# Redesigning a minibinder against a bacterial Hpt protein

Target, a bacterial Hpt protein: MSDPIKVVIDEDLEDIVPGYLENRRKDIQDLEKSLLDDDFETASILGHRMKGSGAGYGFDQITEIGRDIEIAAKNSNKEGIAVGVTQLKDYLERVEIRYE

Starting binder, 72 residues: DEDDEGLSPDERILKRMRKEFDELMRIAARLVKHAVKDPEERKRLQEEIVNAYDEFDYLDYLLEEEIKKAKQ

In silico complex, binder last:
Amino acid sequence: MSDPIKVVIDEDLEDIVPGYLENRRKDIQDLEKSLLDDDFETASILGHRMKGSGAGYGFDQITEIGRDIEIAAKNSNKEGIAVGVTQLKDYLERVEIRYE
Amino acid sequence: DEDDEGLSPDERILKRMRKEFDELMRIAARLVKHAVKDPEERKRLQEEIVNAYDEFDYLDYLLEEEIKKAKQ
Repeated sequence: MSDPIKVVIDEDLEDIVPGYLENRRKDIQDLEKSLLDDDFETASILGHRMKGSGAGYGFDQITEIGRDIEIAAKNSNKEGIAVGVTQLKDYLERVEIRYE
Repeated sequence: DEDDEGLSPDERILKRMRKEFDELMRIAARLVKHAVKDPEERKRLQEEIVNAYDEFDYLDYLLEEEIKKAKQ
């Protein structure tokens, strides 16, 4: 069993975090499609959104994964995008949230 | 928390805009939680806050691209 990844999020955001995380799961699907279609512009936009929203909510690893995906997409680096997708899947499976 | 050193004036403004947006969304989430009593309306407004982040991040992307073009 994988160790949980613990994160502390502002309690004001508690009720919107589930919807936020569900949208990140949809982003995984969109990123996988962008890889099949060689659609690096879409991947770049999705990476940028994860970078920005990760910082806004306080999910630092989502920010870092988003940054890496955006950089990879701007360099047409499919392997870099795929690595980021794998990291995002793993993070979403392992994250445990405490609200303060 | 990112260092402003090396940022152009427009890049500093963009960074400030991001910071203010994040604060505004936190306030909106608090307001929805405490002022909206109908559970169905509360859920709908919570979804609108999540959607607002996506729309803002797209605007942020477009502005960053325009600022980069202006520096060339």

The site is mostly helical. On the target, an acidic stretch (Asp10, Glu11, Asp12, Glu14, Asp15) surrounds Leu13 and leads to Ile16. Elsewhere, Arg24 and Arg49 supply positive charge, Ile45 and His48 offer packing surfaces, and Gly52 and Ser53 leave the backbone accessible. The binder's first helix faces the acidic stretch, and its second runs from the target's Ile16 to Lys74.

All structures and changes in binding here come from computation, not experiment. Each variant is built on and compared with the reference, the best design so far.

## 1. A29S + R30A

The binder's Ala29 grazes the target's Asp12, Leu13 and Ile16, while its Arg30 forms a salt bridge with Asp12. Computed binding goes down. Ser29 hydrogen-bonds to the Asp12 backbone and Ala30 still touches that residue, but these probably cannot make up for the lost charge pair.

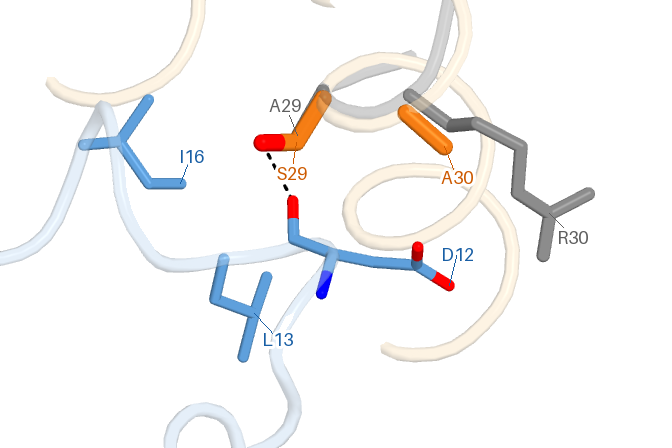
A29S + R30A beside the target's Asp12, Leu13 and Ile16, with old side chains gray, new ones orange and target residues blue. In every panel, a dashed line is a polar contact in that particular model; some don't hold up in repeat predictions, and the text doesn't count them.

## 2. K33Y + D54Y

Binder Lys33 brushes the target's Glu11, Glu14 and Asp15. Binder Asp54 pairs with the target's Arg24 and rests against Arg49. This variant is far less likely to bind, by the model, and cannot be placed reliably. Both replacements trade a complementary charge for a bulky ring, so either could be responsible.

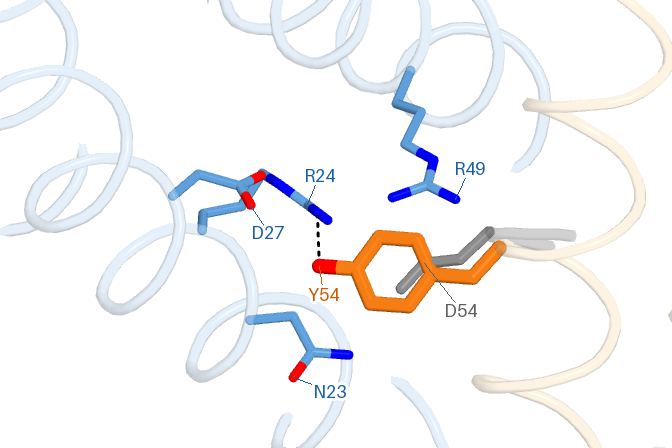
D54Y with the target's Asn23, Arg24, Asp27 and Arg49.

## 3. K33A + D54N

The same binder residues, Lys33 by the acidic stretch and Asp54 by the arginines, become alanine and asparagine. Computed binding falls sharply, again with no dependable docked arrangement. Asparagine is about the size of aspartate, which points toward lost charge more than crowding.

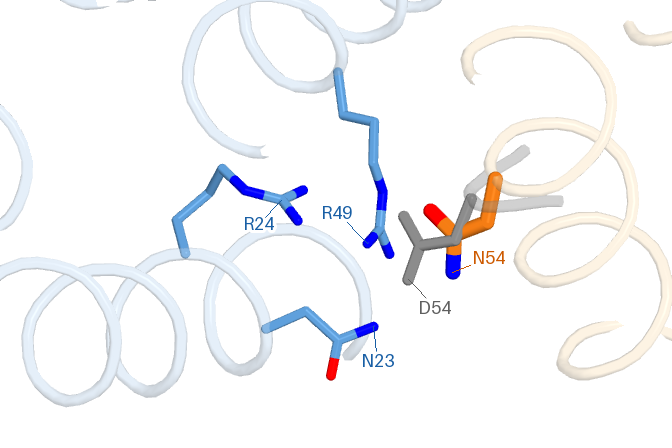
D54N with the target's Asn23, Arg24 and Arg49.

## 4. D54Y + Y61R

Alongside Asp54, the partner of target Arg24, this changes the binder's Tyr61, which lies against the target's Ile45 and His48 and hydrogen-bonds to Glu41. The model finds binding much less likely and settles on no clear complex. Position 54 is common to all the unplaced variants so far, though losing the Tyr61 ring may also hurt.

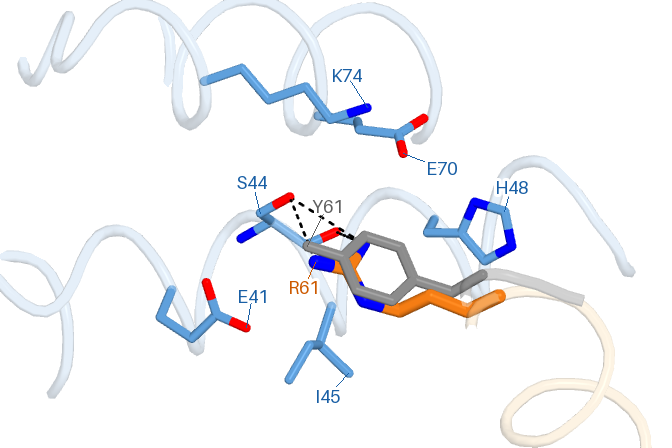
Y61R among the target's Glu41, Ser44, Ile45, His48, Glu70 and Lys74.

## 5. R42K + D57F

The binder's Arg42 has no consistent partner. Its Asp57 sits against the target's Arg49 and Gly52 and hydrogen-bonds to the Ser53 backbone. Computed binding goes up substantially, and both replacements enter the reference.

Phe57 covers Arg49, Gly52 and Ser53, while Lys42 remains unengaged. Binder Val50 gains contact with target Tyr20, and binder Arg18 leaves Gly52. The ring is the likelier cause, although it is not tested alone: glycine exposes a flat patch that a hydrophobic group can cover without the cost of burying a charge.

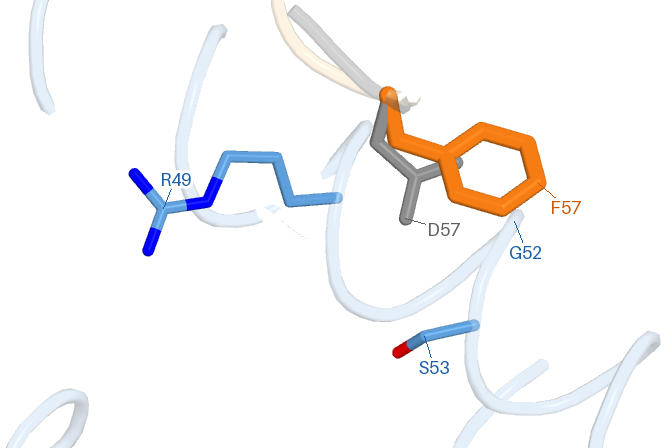
D57F beside the target's Arg49, Gly52 and Ser53.

## 6. D38S + F57N

Asp38 lies in a binder loop with no regular target contact, and Phe57 spans the target's Arg49, Gly52 and Ser53. The variant is less likely to bind, by the model. Ser38 finds no partner, and Asn57 keeps Arg49 and Gly52 but loses Ser53. A small polar amide presumably covers this patch less well.

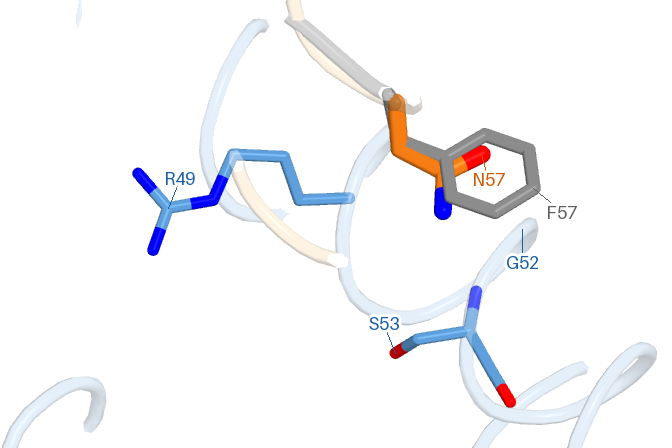
F57N beside the target's Arg49, Gly52 and Ser53.

## 7. K33R + Y53R + D60L + E65K

In the reference, Lys33 skims the target's Glu11 and Asp15, Tyr53 leans on target Tyr57, Asp60 hydrogen-bonds to His48, and Glu65 pairs with Lys74. Computed binding drops steeply.

The binder's new Arg33 reaches Asp15 and the Glu11 backbone, Arg53 hydrogen-bonds to Tyr57, and Lys65 switches to Glu41. However, Leu60 hardly meets His48, and binder Asp54 loses a salt bridge it makes with Arg49 in the reference. These losses may outweigh the gains, but no single replacement can be blamed.

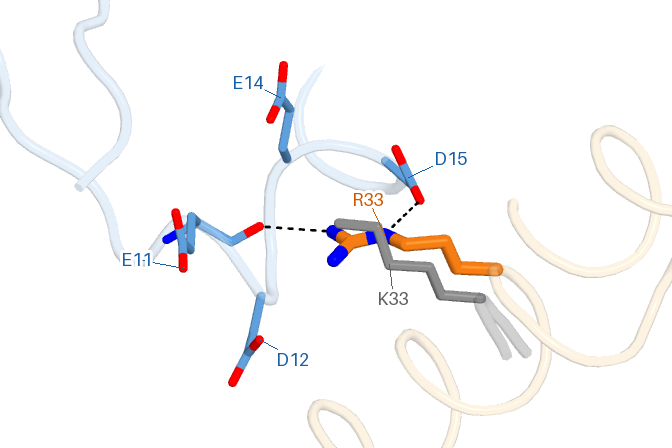
K33R near the target's Glu11, Asp12, Glu14 and Asp15.

## 8. Q46Y + F57T + Y61Q + E65Q

Binder Gln46 touches the target's Asp15 and Ile16. Further along the binder helix, Phe57 covers the Gly52 patch, Tyr61 contacts Glu41, Ser44, Ile45 and His48, and Glu65 pairs with Lys74. By the model, binding becomes far less likely.

Tyr46 adds a hydrogen bond to Asp15, but Thr57 loses Gly52 and Ser53, Gln61 keeps only Ile45 and His48, and Gln65 disengages. Giving up both rings and a salt bridge plausibly weakens this end of the interface.

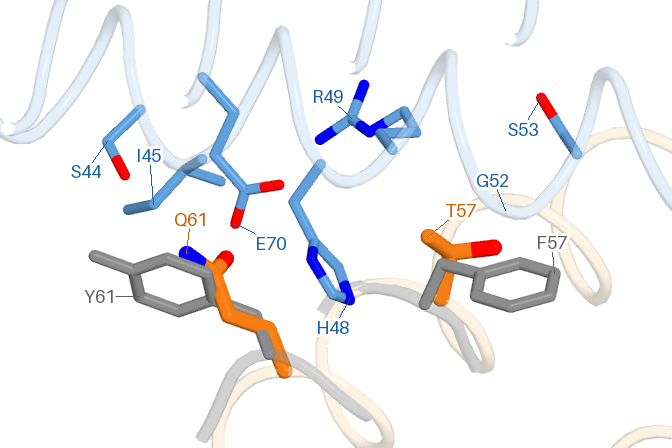
Y61Q + F57T with the target's Ser44, Ile45, His48, Arg49, Gly52, Ser53 and Glu70.

## 9. K33E + D54N

The binder's Lys33 lies lightly against target Glu11 and Asp15, and its Asp54 now bridges both Arg24 and Arg49. Computed binding goes down heavily, leaving no trustworthy placement. Glu33 would face other acids and Asn54 cannot form salt bridges, so both may contribute.

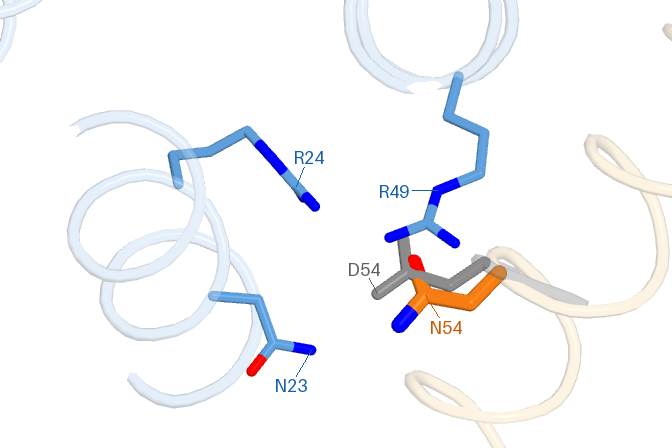
D54N with the target's Asn23, Arg24 and Arg49.

## 10. D54E + F57L

Binder Asp54 holds the target's two arginines, and Phe57 covers the adjacent Gly52 patch. Computed binding stays about level, and the reference is kept. Glu54 preserves both salt bridges, and Leu57 still touches Arg49, Gly52 and Ser53. This suggests that what counts is negative charge at 54 and a sizeable hydrophobic group at 57, aromatic or otherwise.

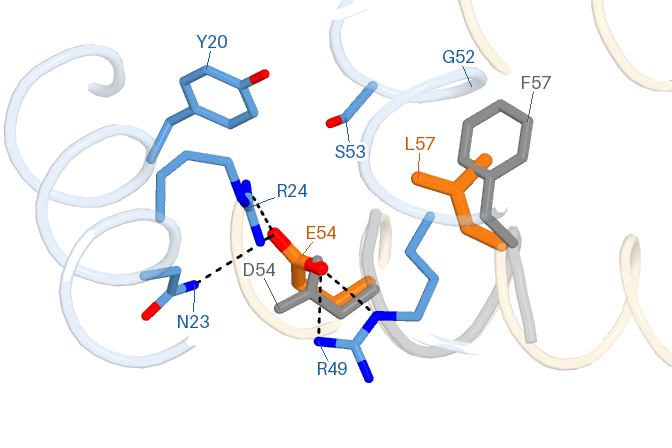
F57L + D54E with the target's Tyr20, Asn23, Arg24, Arg49, Gly52 and Ser53.

## 11. D22E + Q46R + D54E + F57D

The binder's Asp22 just reaches target Gly56, Gln46 meets Asp15 and Ile16, Asp54 bridges the arginines, and Phe57 lies over Gly52. The model rates this combination much less likely to bind.

Glu22 settles against Gly56, Arg46 pairs with Asp15, and Glu54 keeps both bridges, but Asp57 loses Ser53. Since Glu54 is tolerated in variant 10, the return of an acid to 57 is a reasonable suspect, though Glu22 and Arg46 are not cleared.

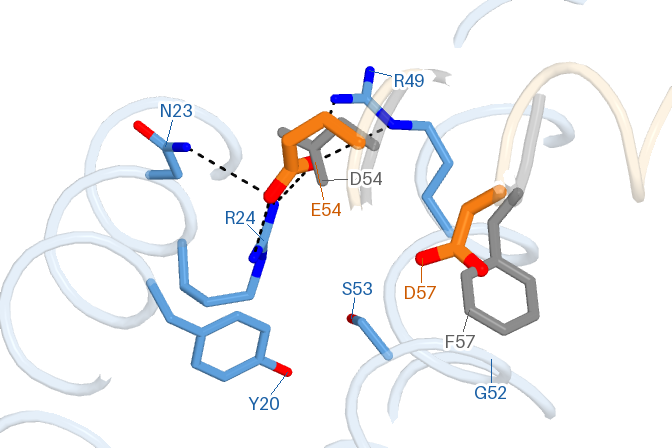
F57D + D54E with the target's Tyr20, Asn23, Arg24, Arg49, Gly52 and Ser53.

## 12. D22E + Y58F

Binder Asp22 is at the fringe of target Gly56, and Tyr58 rests on Ile45. Computed binding goes down. Glu22 makes fuller contact with Gly56 and Phe58 stays on Ile45, with only small shifts elsewhere. The contacts offer no clear explanation.

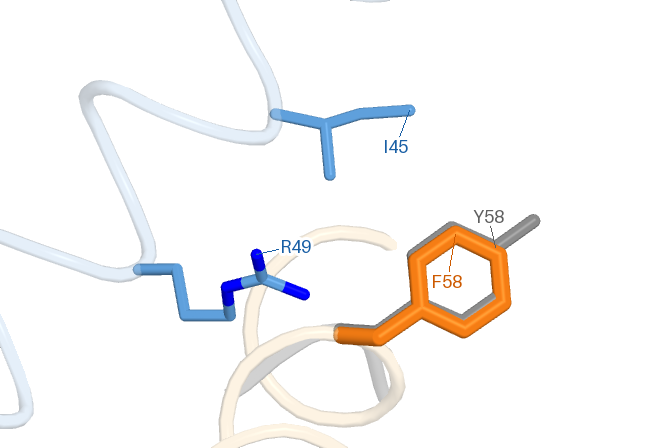
Y58F beside the target's Ile45 and Arg49.

## 13. R26Q + D54I

The binder's Arg26 pairs with target Asp10, touches Leu13 and hydrogen-bonds to the Gly56 backbone, while Asp54 bridges Arg24 and Arg49. Binding is far less likely, by the model, and the complex is too uncertain to inspect. Each helix gives up a charged anchor, which could account for the result.

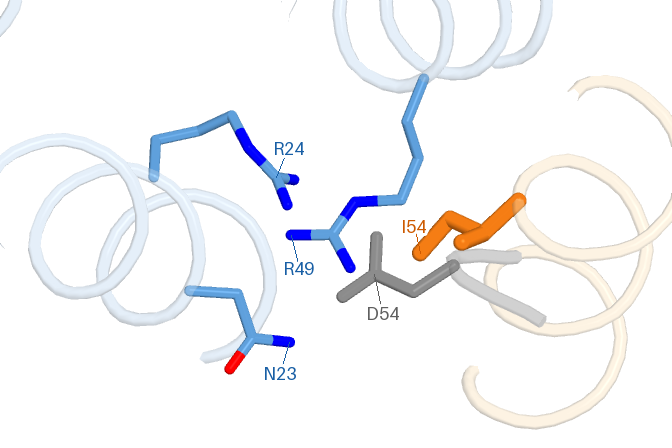
D54I with the target's Asn23, Arg24 and Arg49.

## 14. D54Q + F57T

These replace the binder's acid between target Arg24 and Arg49 and its ring over Gly52 and Ser53. There is a large fall in computed binding. Gln54 hydrogen-bonds to Arg24 but forms no salt bridge, and Thr57 misses Ser53. The contrast with variant 10 suggests that neutral polar groups are poor substitutes at this pair of positions.

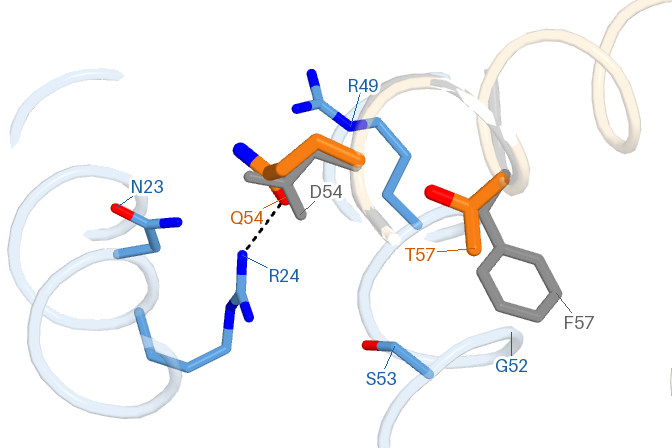
D54Q + F57T with the target's Asn23, Arg24, Arg49, Gly52 and Ser53.

## 15. Q46E + E64Q

Binder Gln46 lies against the target's Asp15 and Ile16, and binder Glu64 sits near another acid, target Glu70. The variant comes out less likely to bind, by the model. Gln64 removes that like-charge pairing and only grazes His48 and Glu70, while Glu46 creates a new one with Asp15. The new repulsion may cost more than the old.

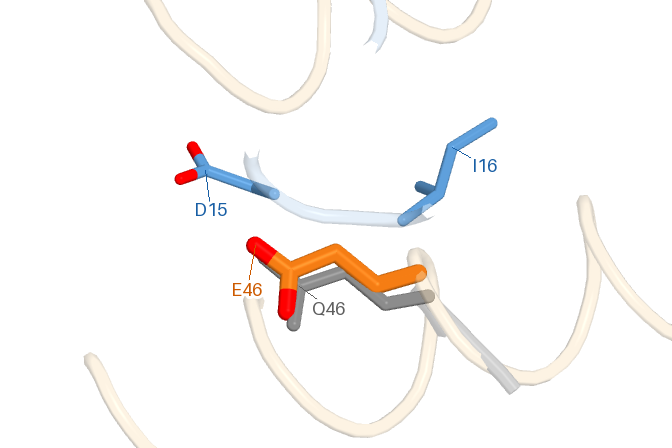
Q46E beside the target's Asp15 and Ile16.

## 16. Q46S + Y58T

The binder's Gln46 contacts target Asp15 and Ile16, and its Tyr58 contacts Ile45. Computed binding goes up, and this becomes the reference.

Ser46 keeps both neighbours, while Thr58 only brushes Ile45 and Arg49. Binder Lys33 now lies against Glu11 and Asp12 and hydrogen-bonds to the Glu11 backbone. Smaller side chains may let the binder seat more closely, although their separate effects are unknown.

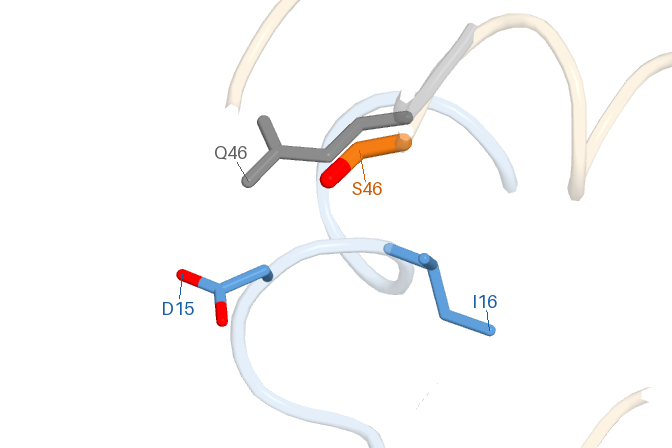
Q46S beside the target's Asp15 and Ile16.

## 17. D22T + K33R + E47Q + L62Y

Binder Asp22 skims target Gly56, and Lys33 contacts Glu11 and Asp12 and pairs with Glu14. The binder's Glu47 and Leu62 have no lasting partners. The model finds binding more likely, so all four replacements are carried forward.

Arg33 adds a salt bridge to Asp15, Gln47 hydrogen-bonds to Asn23, and Tyr62 reaches Ile45, while Thr22 remains marginal. Binder Met25 and Ala29 also close on Ile16. The gain may be shared, and variant 7 shows that Arg33 alone is no guarantee.

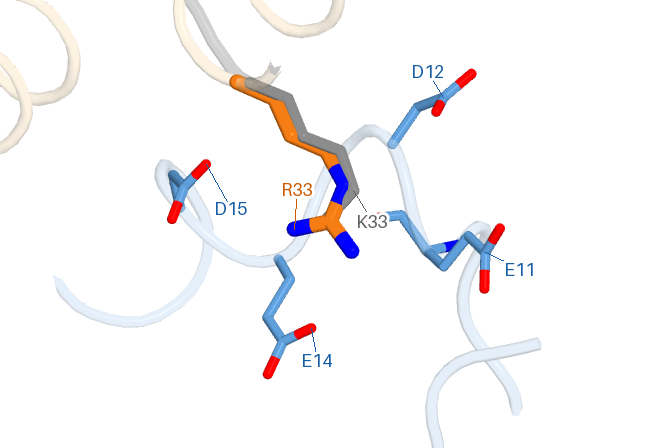
K33R near the target's Glu11, Asp12, Glu14 and Asp15.

## 18. I49W + D54H

The binder's Ile49 rests against target Ile16. Its Asp54 bridges both arginines and hydrogen-bonds to Asn23. Computed binding goes down markedly. Trp49 fails to keep the Ile16 contact, and His54 hydrogen-bonds to Arg49 without either salt bridge. Binder Gln47 and Asn51 also lose Asn23, so both hydrophobic packing and the polar network appear to suffer.

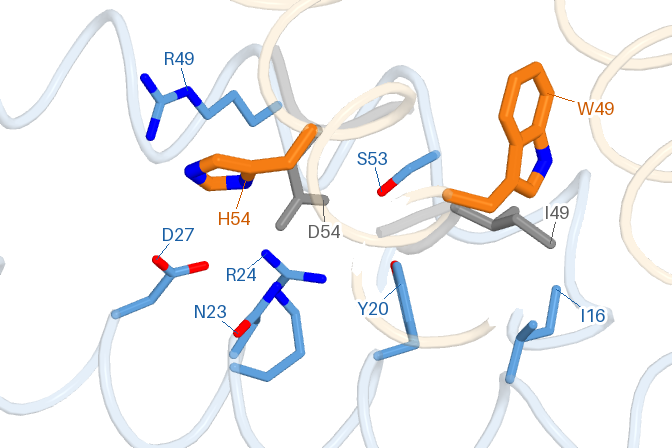
D54H + I49W with the target's Ile16, Tyr20, Asn23, Arg24, Asp27, Arg49 and Ser53.

## The resulting design

The best design is variant 17, carrying D22T + K33R + R42K + Q46S + E47Q + D57F + Y58T + L62Y. It has a confidently modelled interface and is predicted to be far more likely to bind than the start.

Final sequence: DEDDEGLSPDERILKRMRKEFTELMRIAARLVRHAVKDPEEKKRLSQEIVNAYDEFFTLDYYLEEEIKKAKQ

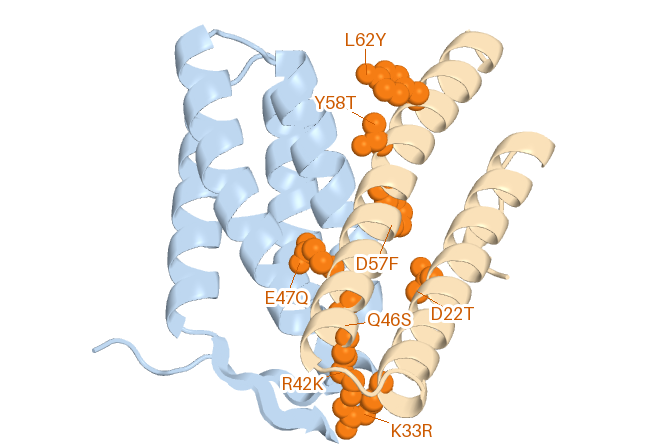
The whole final complex, with the target pale blue, the binder pale orange and side chains that differ from the start as orange spheres.

## What this target wants

The predictions most consistently favor an acid at binder position 54, facing the target's Arg24 and Arg49. Aspartate or glutamate serves, whereas every variant without one has much lower computed binding, though always alongside another replacement. Next door, they favor phenylalanine or leucine at 57 over the target's Gly52 and Ser53, and disfavor small polar or acidic residues there.

On the binder's first helix, the favored design presents arginines at 26, 30 and 33 to the acidic stretch. Its Met25, Ala29, Ile49 and Val50 surround the target's Ile16. A small neutral residue appears to suit 46, and Gln47 can hydrogen-bond to Asn23. At the far end, it places Tyr61 and Tyr62 against Ile45, Asp60 by His48 and Glu65 by Lys74, although none of these is tested alone.

The predictions argue against neutralizing position 54, putting acids opposite Asp15, or trading established packing and salt bridges for new polar contacts elsewhere.